What makes a nanobody a better predicted binder for a Thermonuclease family protein

The target is a Thermonuclease family protein from Sphingomonadaceae, and the binder is a nanobody, with both chains numbered sequentially as shown.

Target sequence: MSSCHAIDGDTLRCGEERIRLVGIDAPELPGHCRPGRMCAPGDPYAATSGLSDMVRSTMPIQRYGVDKYGRTIAALEGTQGDLSCAQLRDGNAIYKPQWDDRLHVARTCPGAMKV
Starting nanobody: QVQLQESGGGLVQAGGSLRLSCAASGGTSSIGIMAWFRQAPGKAREFAAGIWWDTGTTDYEDSVKGRFTISRDNAKNTMYLQMNSLKPEDTAVYYCAAVGKDSPYISRDPDNWDYWGKGTQVTVSS

Here is the predicted structure of the unmutated complex.
Amino acid sequence: MSSCHAIDGDTLRCGEERIRLVGIDAPELPGHCRPGRMCAPGDPYAATSGLSDMVRSTMPIQRYGVDKYGRTIAALEGTQGDLSCAQLRDGNAIYKPQWDDRLHVARTCPGAMKV
Amino acid sequence: QVQLQESGGGLVQAGGSLRLSCAASGGTSSIGIMAWFRQAPGKAREFAAGIWWDTGTTDYEDSVKGRFTISRDNAKNTMYLQMNSLKPEDTAVYYCAAVGKDSPYISRDPDNWDYWGKGTQVTVSS
């Protein structure tokens, strides 16, 4: 996967494809937390910047599905390993088991899921 | 309780076409996503195509892209799979699956689906 840049703390745009990182939920940028949703706590700008800093020019991808907005649910491997795991370790996201297809995050970084 | 019934399977020559239907009944207002899975002899059930019931957003397994088209008719509570340019490797039992509105994505994992039809056989001969 190439030509990626962070949109927010759990979402990237890679060319024409939008990638939603598997198994996590990051703080929403101002005005983006939908009514009735329990949005992740934390600093959305720090979460976005942290994700951006780990993006490589070409990243291995595993695709798990597609959400109702047409985003690909996937795992990406960046400069610090798995991007979902790295965001959890840095306190930039919380674990969401209903988004963790085939327990990718739970199997890859079980110690990181407490943030 | 949601119930699913597939139809439209059969025998077809390679290069031919079939259209599968899946009629949903019972509690259908709770359906969020529907999908087709298939199981070839001696293999695990595998995702073929899925569709968000309210938005029409779709996903396809790579081996069927451009040949298969998933669609739905919300008024009839029916999902369809139009299968074109069929190959012998498409031979399988095709299953209709559904999951509720709380599911966040079209999952390719059969274990994430709550309701299943009994399946319909598709056989593609050379």
């Amino acid at each position: 996967m190439s030509s990626c840049h962070a949109i927010d703390g759990d979402t990237l745009r890679c060319g024409e494809e939008r990638i939603r990182l598997v198994g996590i939920d990051a703080p929403e940028l101002p005005g983006h937390c939908r009514p009735g949703r329990m949005c992740a706590p934390g600093d959305p700008y720090a979460a976005t910047s942290g994700l951006s800093d780990m993006v490589r020019s070409t990243m291995p991808i595993q695709r798990y599905g597609v959400d109702k907005y047409g985003r690909t649910i996937a795992a990406l491997e960046g400069t610090q390993g798995d991007l979902s795991c790295a965001q959890l370790r840095d306190g930039n996201a919380i674990y969401k088991p209903q988004w963790d297809d085939r327990l990718h995050v739970a199997r890859t970084c079980p110690g990181a899921m407490k943030v | 309780q949601v119930q699913l019934q597939e139809s439209g399977g059969g025998l077809v020559q390679a290069g031919g076409s079939l259209r599968l239907s899946c009629a949903a009944s019972g509690g259908t207002s709770s359906i969020g996503i529907m999908a087709w899975f298939r199981q070839a002899p001696g293999k695990a059930r595998e995702f073929a195509a899925g569709i968000w019931w309210d938005t029409g957003t779709t996903d396809y397994e790579d081996s069927v892209k451009g040949r298969f088209t998933i669609s739905r008719d919300n008024a009839k509570n029916t999902m369809y799979l139009q299968m074109n340019s069929l190959k012998p490797e498409d031979t399988a039992v095709y299953y209709c699956a559904a999951v509720g509105k709380d599911s966040p994505y079209i999952s390719r994992d059969p274990d994430n689906w709550d309701y299943w039809g009994k399946g319909t056989q598709v056989t593609v001969s050379s």

All structures here are modelled, and every change in binding is judged by a computer's confidence in the modelled interface, never by a lab experiment.

The first candidate, Y105I+R108V, renders the binder less potent at binding the target, according to the prediction, so the starting design remains the incumbent. Both positions are in CDR3. In the incumbent, Y105 packs against the target's D67, I73, W99 and D101 and hydrogen-bonds to D101. I105 still packs in this area but loses W99 and the hydrogen bond, and S107's hydrogen bond to D101 goes too. R108 packs on the target's Y64 and pairs with it backbone to backbone; V108 only grazes R63 and Y64. A likely factor is that isoleucine has no polar group to offer D101, though R108V may share the blame.

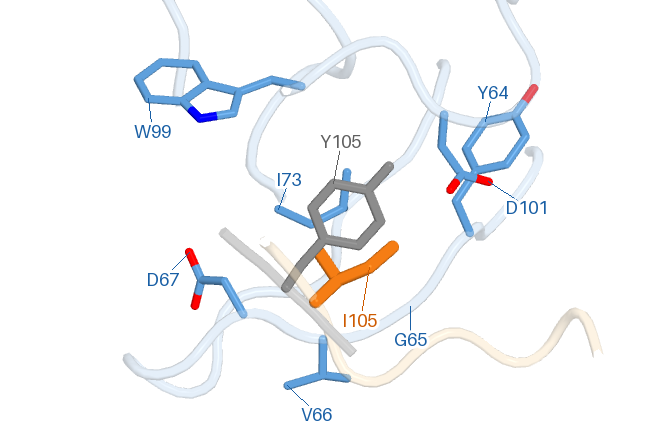
Close-up of Y105I, with the old side chain in gray, the new one in orange and the target's Y64, G65, V66, D67, I73, W99 and D101 in blue. Throughout, dashed lines are the polar contacts of just the one model drawn; a bond that most other predictions lack is treated as absent in the text.

Next comes T57D+P104L. It is binding to the target that is assessed for this variant, and it is predicted to bind far less strongly than the incumbent, which stays in place. T57, in CDR2, hydrogen-bonds through its side chain to the backbone of the target's K68. P104, in CDR3, packs on the target's Q98 and W99. The model doesn't place either replacement reliably, so there are no new contacts to compare. Leucine is hydrophobic like proline, and aspartate could in principle sit well near a lysine, so the contacts don't really explain a drop this large.

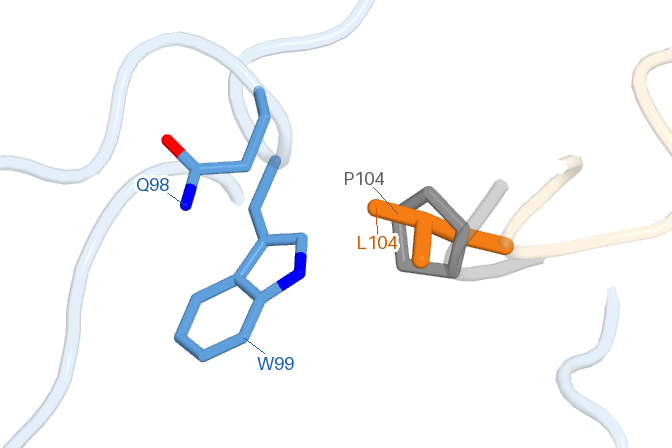
Close-up of P104L, with the target's Q98 and W99.

The next candidate is I106V+S107P, two neighbors in CDR3. Scored against the incumbent, the variant gets a predicted verdict of detrimental, and it is dropped. I106 forms a backbone-to-backbone hydrogen bond with the target's V66, while S107 hydrogen-bonds to D101. Neither new residue has a trustworthy modelled position. Proline lacks serine's hydroxyl, so the D101 bond is probably lost, but the pair can't be split to say how much I106V matters.

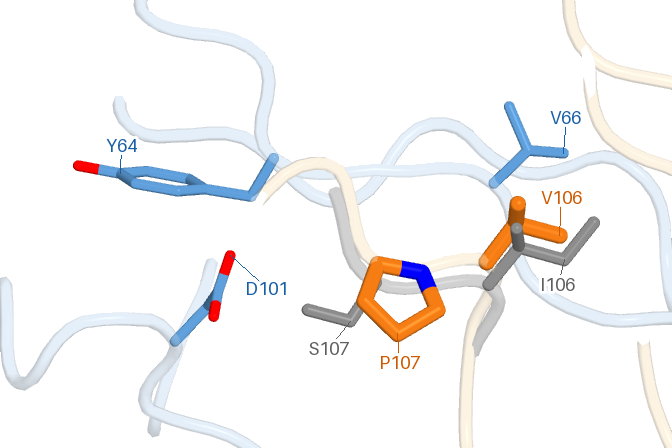
Close-up of I106V+S107P, with the target's Y64, V66 and D101.

Then T55I+I106N. What this variant does to predicted binding, relative to the incumbent, is reduce it, and by a lot, so the incumbent is unchanged. T55 in CDR2 makes only slight contact with the target's K68, so there is little there to lose. I106 is again the residue whose backbone pairs with V66. The model settles on no dependable placement for I55 or N106. One possible reason is that asparagine puts a polar side chain close to hydrophobic V66, but T55I came along with it and can't be cleared.

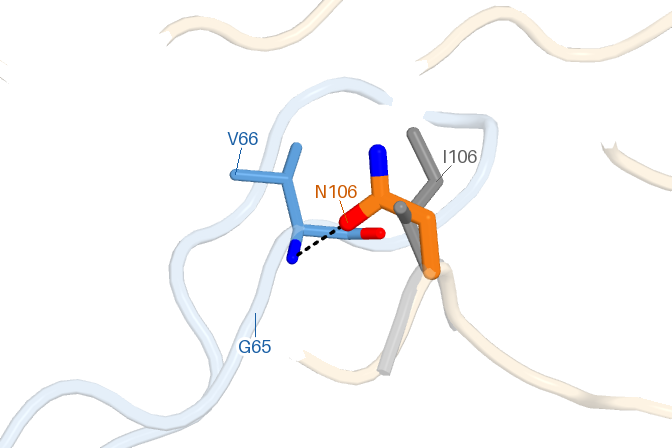
Close-up of I106N, with the target's G65 and V66.

S29F+I106A renders the binder more potent at binding the target, by the model's prediction, and it becomes the new incumbent. Position 29, in CDR1, has no lasting contact with the target as either serine or phenylalanine. At position 106, alanine keeps the backbone-to-backbone hydrogen bond with the target's V66. That suggests the bulk of isoleucine isn't needed here as long as the backbone pairing holds. Which edit brings the gain is open, since the contacts listed are the same before and after.

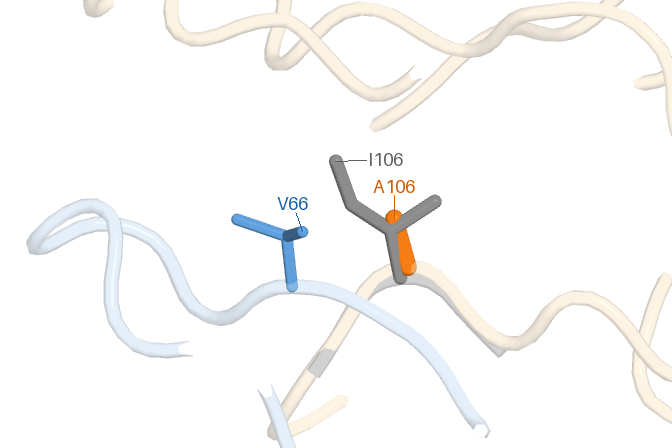
Close-up of I106A, with the target's V66.

Now R108K+D109I. Binding to the target is again what is assessed, and this variant is predicted to bind far less strongly than the incumbent, so it isn't carried forward. K108 keeps the backbone pairing with the target's Y64 but no longer packs on it. D109 forms a salt bridge with the target's R102 and packs on it, despite sitting near the like-charged D101. I109 still packs on R102, but an uncharged side chain can't make a salt bridge, which probably costs something. T57's hydrogen bond to the backbone of K68 disappears as well.

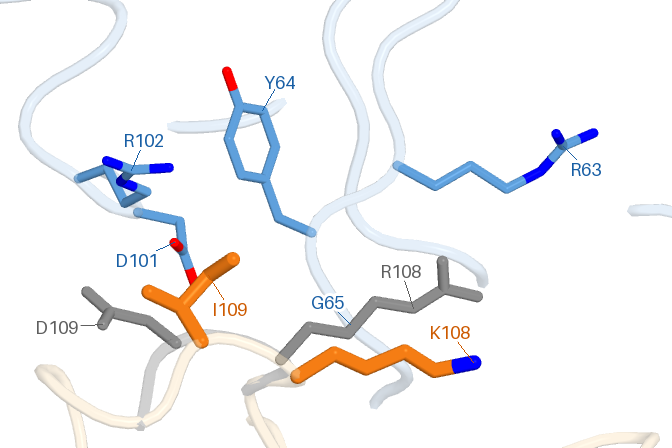
Close-up of R108K+D109I, with the target's R63, Y64, G65, D101 and R102.

Y105S+R108E returns to two positions already seen. The predicted verdict is strongly detrimental, and the incumbent stands. Y105 is the aromatic residue spanning D67, I73, W99 and D101 on the target, and R108 packs on Y64 while pairing with its backbone. Neither S105 nor E108 gets a confident placement. Serine keeps a hydroxyl but is far too small to cover the surface that tyrosine covers, which may be part of the problem. R108E reverses a charge at the same time, so the loss can't be pinned on one edit.

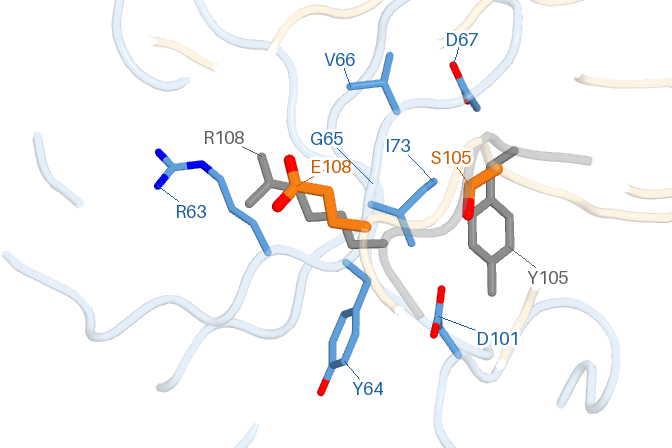
Close-up of Y105S+R108E, with the target's R63, Y64, G65, V66, D67, I73 and D101.

W52E+D59I moves to CDR2. What it does to predicted binding, relative to the incumbent, is reduce it severely, so it is set aside. W52 does two jobs: its side chain hydrogen-bonds to the backbone of the target's V66 and D67, and it packs on D67 and K68. D59 packs on V66. The model can't place E52 or I59 with any confidence. Glutamate has no aromatic surface to pack with and brings a negative charge toward D67, a plausible reason for the loss, though D59I could also contribute.

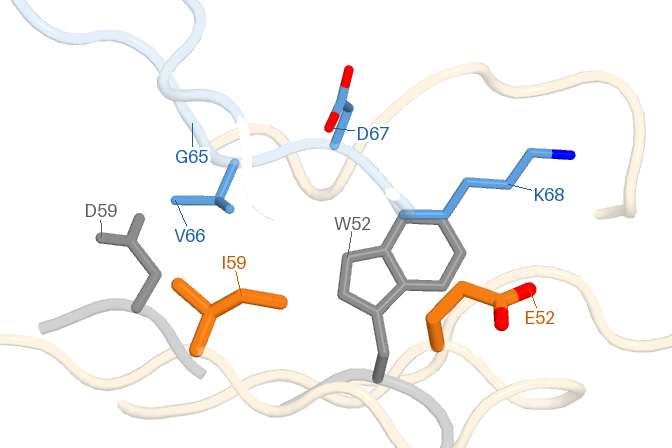
Close-up of W52E+D59I, with the target's G65, V66, D67 and K68.

T57I+N112Y renders the binder more potent at binding the target, again as a prediction, and it takes over as the incumbent. T57 gives up its hydrogen bond to the backbone of K68, and I57 packs on the target's Y69 and G70 instead. In CDR3, N112's hydrogen bond to D101 is replaced: Y112 packs on D101 and hydrogen-bonds to the backbone of R102. Isoleucine's larger hydrophobic side chain may suit packing here better than threonine's, but the two edits arrive together and either could be responsible.

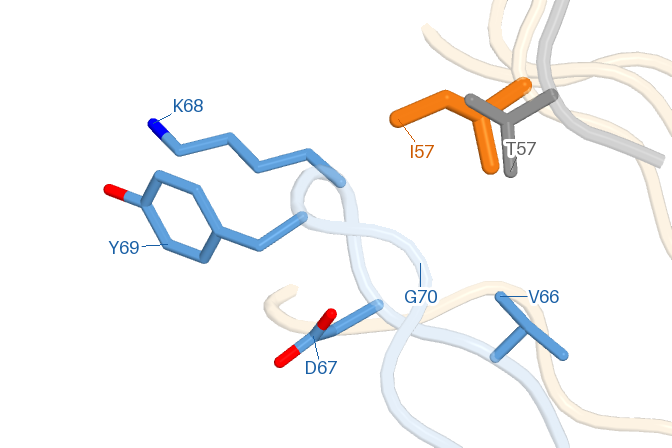
Close-up of T57I, with the target's V66, D67, K68, Y69 and G70.

The next candidate is P104V+S107G. Tested for binding to the target, the variant is predicted to bind far less strongly than the incumbent, which is kept. P104's packing on the target's Q98 and W99 is gone, and V104 only brushes D67 and K68. G107 has weak contact with Y64, G65 and D101, and having no side chain, it can't replace serine's hydrogen bond to D101. Y105 also stops packing on W99. The binder's D62 gains a salt bridge with the target's R63, but that evidently doesn't make up for the rest.

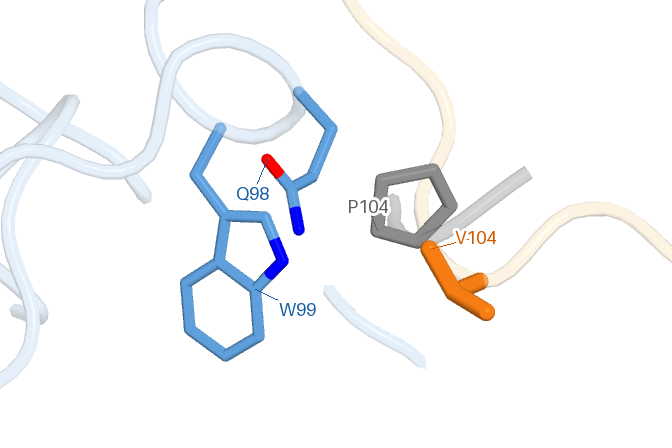
Close-up of P104V, with the target's Q98 and W99.

D59E+Y105E scores as strongly detrimental in the prediction, and the incumbent holds. E59 keeps packing on the target's V66 and adds G65, so that contact survives. At 105 the picture is different. Y105 packs on D67, I73, W99 and D101 and hydrogen-bonds to D101, including its backbone. E105 packs only on I73 and sits near D101 with the same charge, a likely source of repulsion. P104's packing on W99 and S107's hydrogen bond to D101 are lost too.

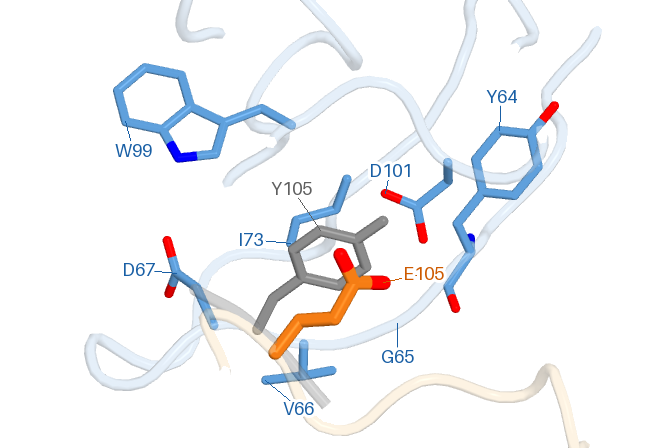
Close-up of Y105E, with the target's Y64, G65, V66, D67, I73, W99 and D101.

S103R+W113Y changes two CDR3 residues away from the modelled contacts. What it does to predicted binding, relative to the incumbent, is improve it, so it is the new incumbent. Neither position has a steady contact with the target, before or after. The one listed change is a loss: Y112 no longer hydrogen-bonds to the backbone of R102. The contacts therefore don't explain the gain, and nothing separates the two edits.

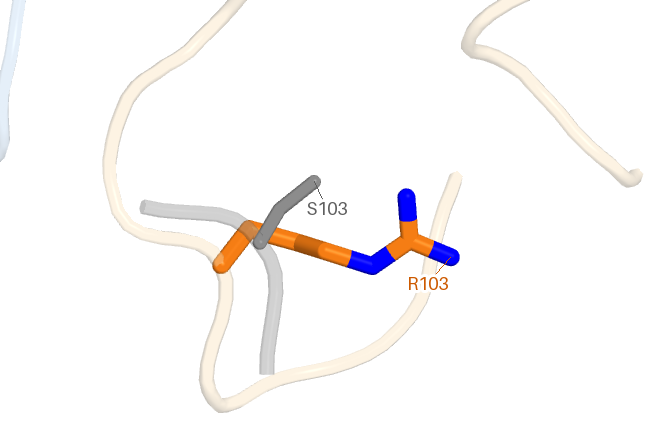
Close-up of S103R, where no target residue is close enough to be drawn.

Y105E+S107L renders the binder far less potent at binding the target, the model predicts, and it is rejected. The incumbent's Y105 and S107 both hydrogen-bond to the target's D101, and Y105 also packs on D67, I73, W99 and D101. Neither replacement is placed reliably. Leucine can't hydrogen-bond through its side chain and glutamate shares D101's negative charge, so this pair probably gives D101 nothing it can use.

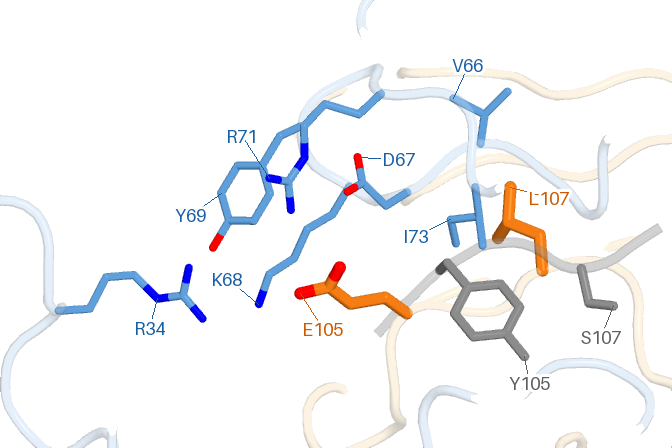
Close-up of Y105E+S107L, with the target's R34, V66, D67, K68, Y69, R71 and I73.

T58A+D59Y goes back to CDR2. Its binding to the target is predicted to be weaker than the incumbent's, so the incumbent remains. T58 just touches the target's V66, and A58 has no steady contact. Y59 packs on V66 as D59 does, and P104 even gains packing on Q98. On paper almost nothing is lost, so the contacts don't account for the result.

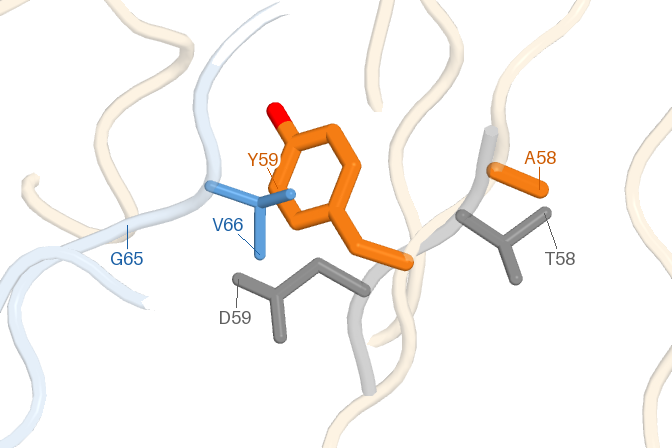
Close-up of T58A+D59Y, with the target's G65 and V66.

With Y105W+S107Y, the predicted verdict is strongly detrimental, and the incumbent is retained. W105 still packs on the target's D67, I73 and W99, so much of the aromatic contact survives, but its packing on D101 and its hydrogen bond to D101 don't. Y107 packs on D101 without the hydrogen bond that S107 makes. Losing both of those polar links is a reasonable explanation, as packing alone doesn't seem to compensate.

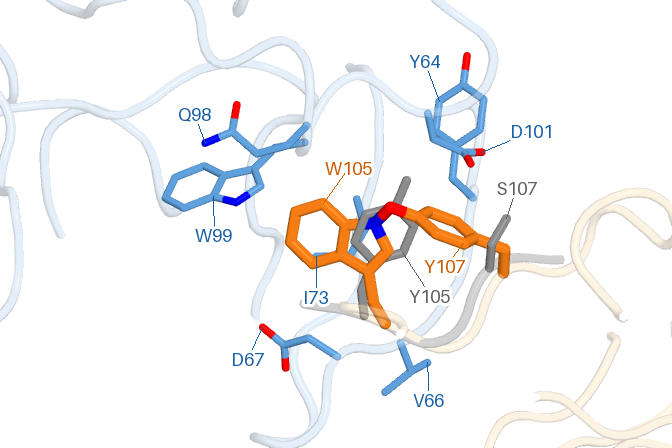
Close-up of Y105W+S107Y, with the target's Y64, V66, D67, I73, Q98, W99 and D101.

The overall best is therefore the variant carrying S29F, T57I, S103R, I106A, N112Y and W113Y, predicted to bind far better than the starting design.

Final nanobody: QVQLQESGGGLVQAGGSLRLSCAASGGTFSIGIMAWFRQAPGKAREFAAGIWWDTGITDYEDSVKGRFTISRDNAKNTMYLQMNSLKPEDTAVYYCAAVGKDRPYASRDPDYYDYWGKGTQVTVSS

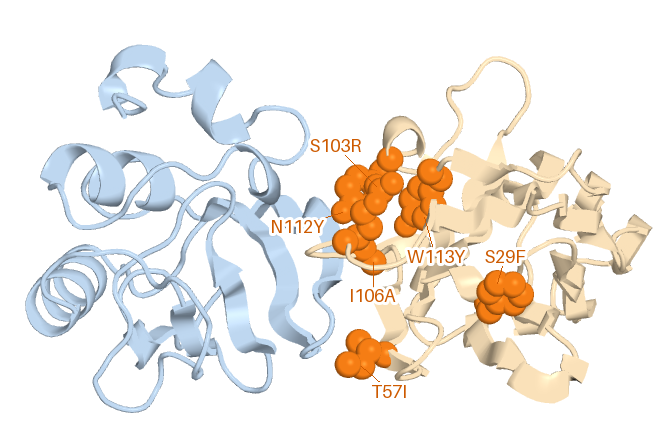
The whole final complex, with the target in pale blue, the binder in pale orange and the side chains that differ from the start as orange spheres.

So what does this target want from a binder, as far as the predictions go? They favor a tyrosine at 105, which packs around D67, I73 and W99 and also hydrogen-bonds to D101; isoleucine, serine, glutamate and tryptophan all came out worse there, always alongside a second edit. They favor keeping S107, a small side chain that hydrogen-bonds to D101, and P104, which packs on W99. W52, R108 and D109 also look worth keeping, for an aromatic that can hydrogen-bond, contact with Y64 and a salt bridge to R102, though each was only changed together with another residue. At 106, small alanine is fine while the backbone pairs with V66; valine and asparagine fared worse in their pairs. At 57, hydrophobic isoleucine is accepted and aspartate did badly in its pair. D59 is less clear, since replacements that still pack on V66 didn't help. Avoid extra negative charge near D101, and don't trade its hydrogen bonds for packing alone. The gains that came with S29F, S103R and W113Y have no explanation in the contacts, so treat those as leads rather than rules.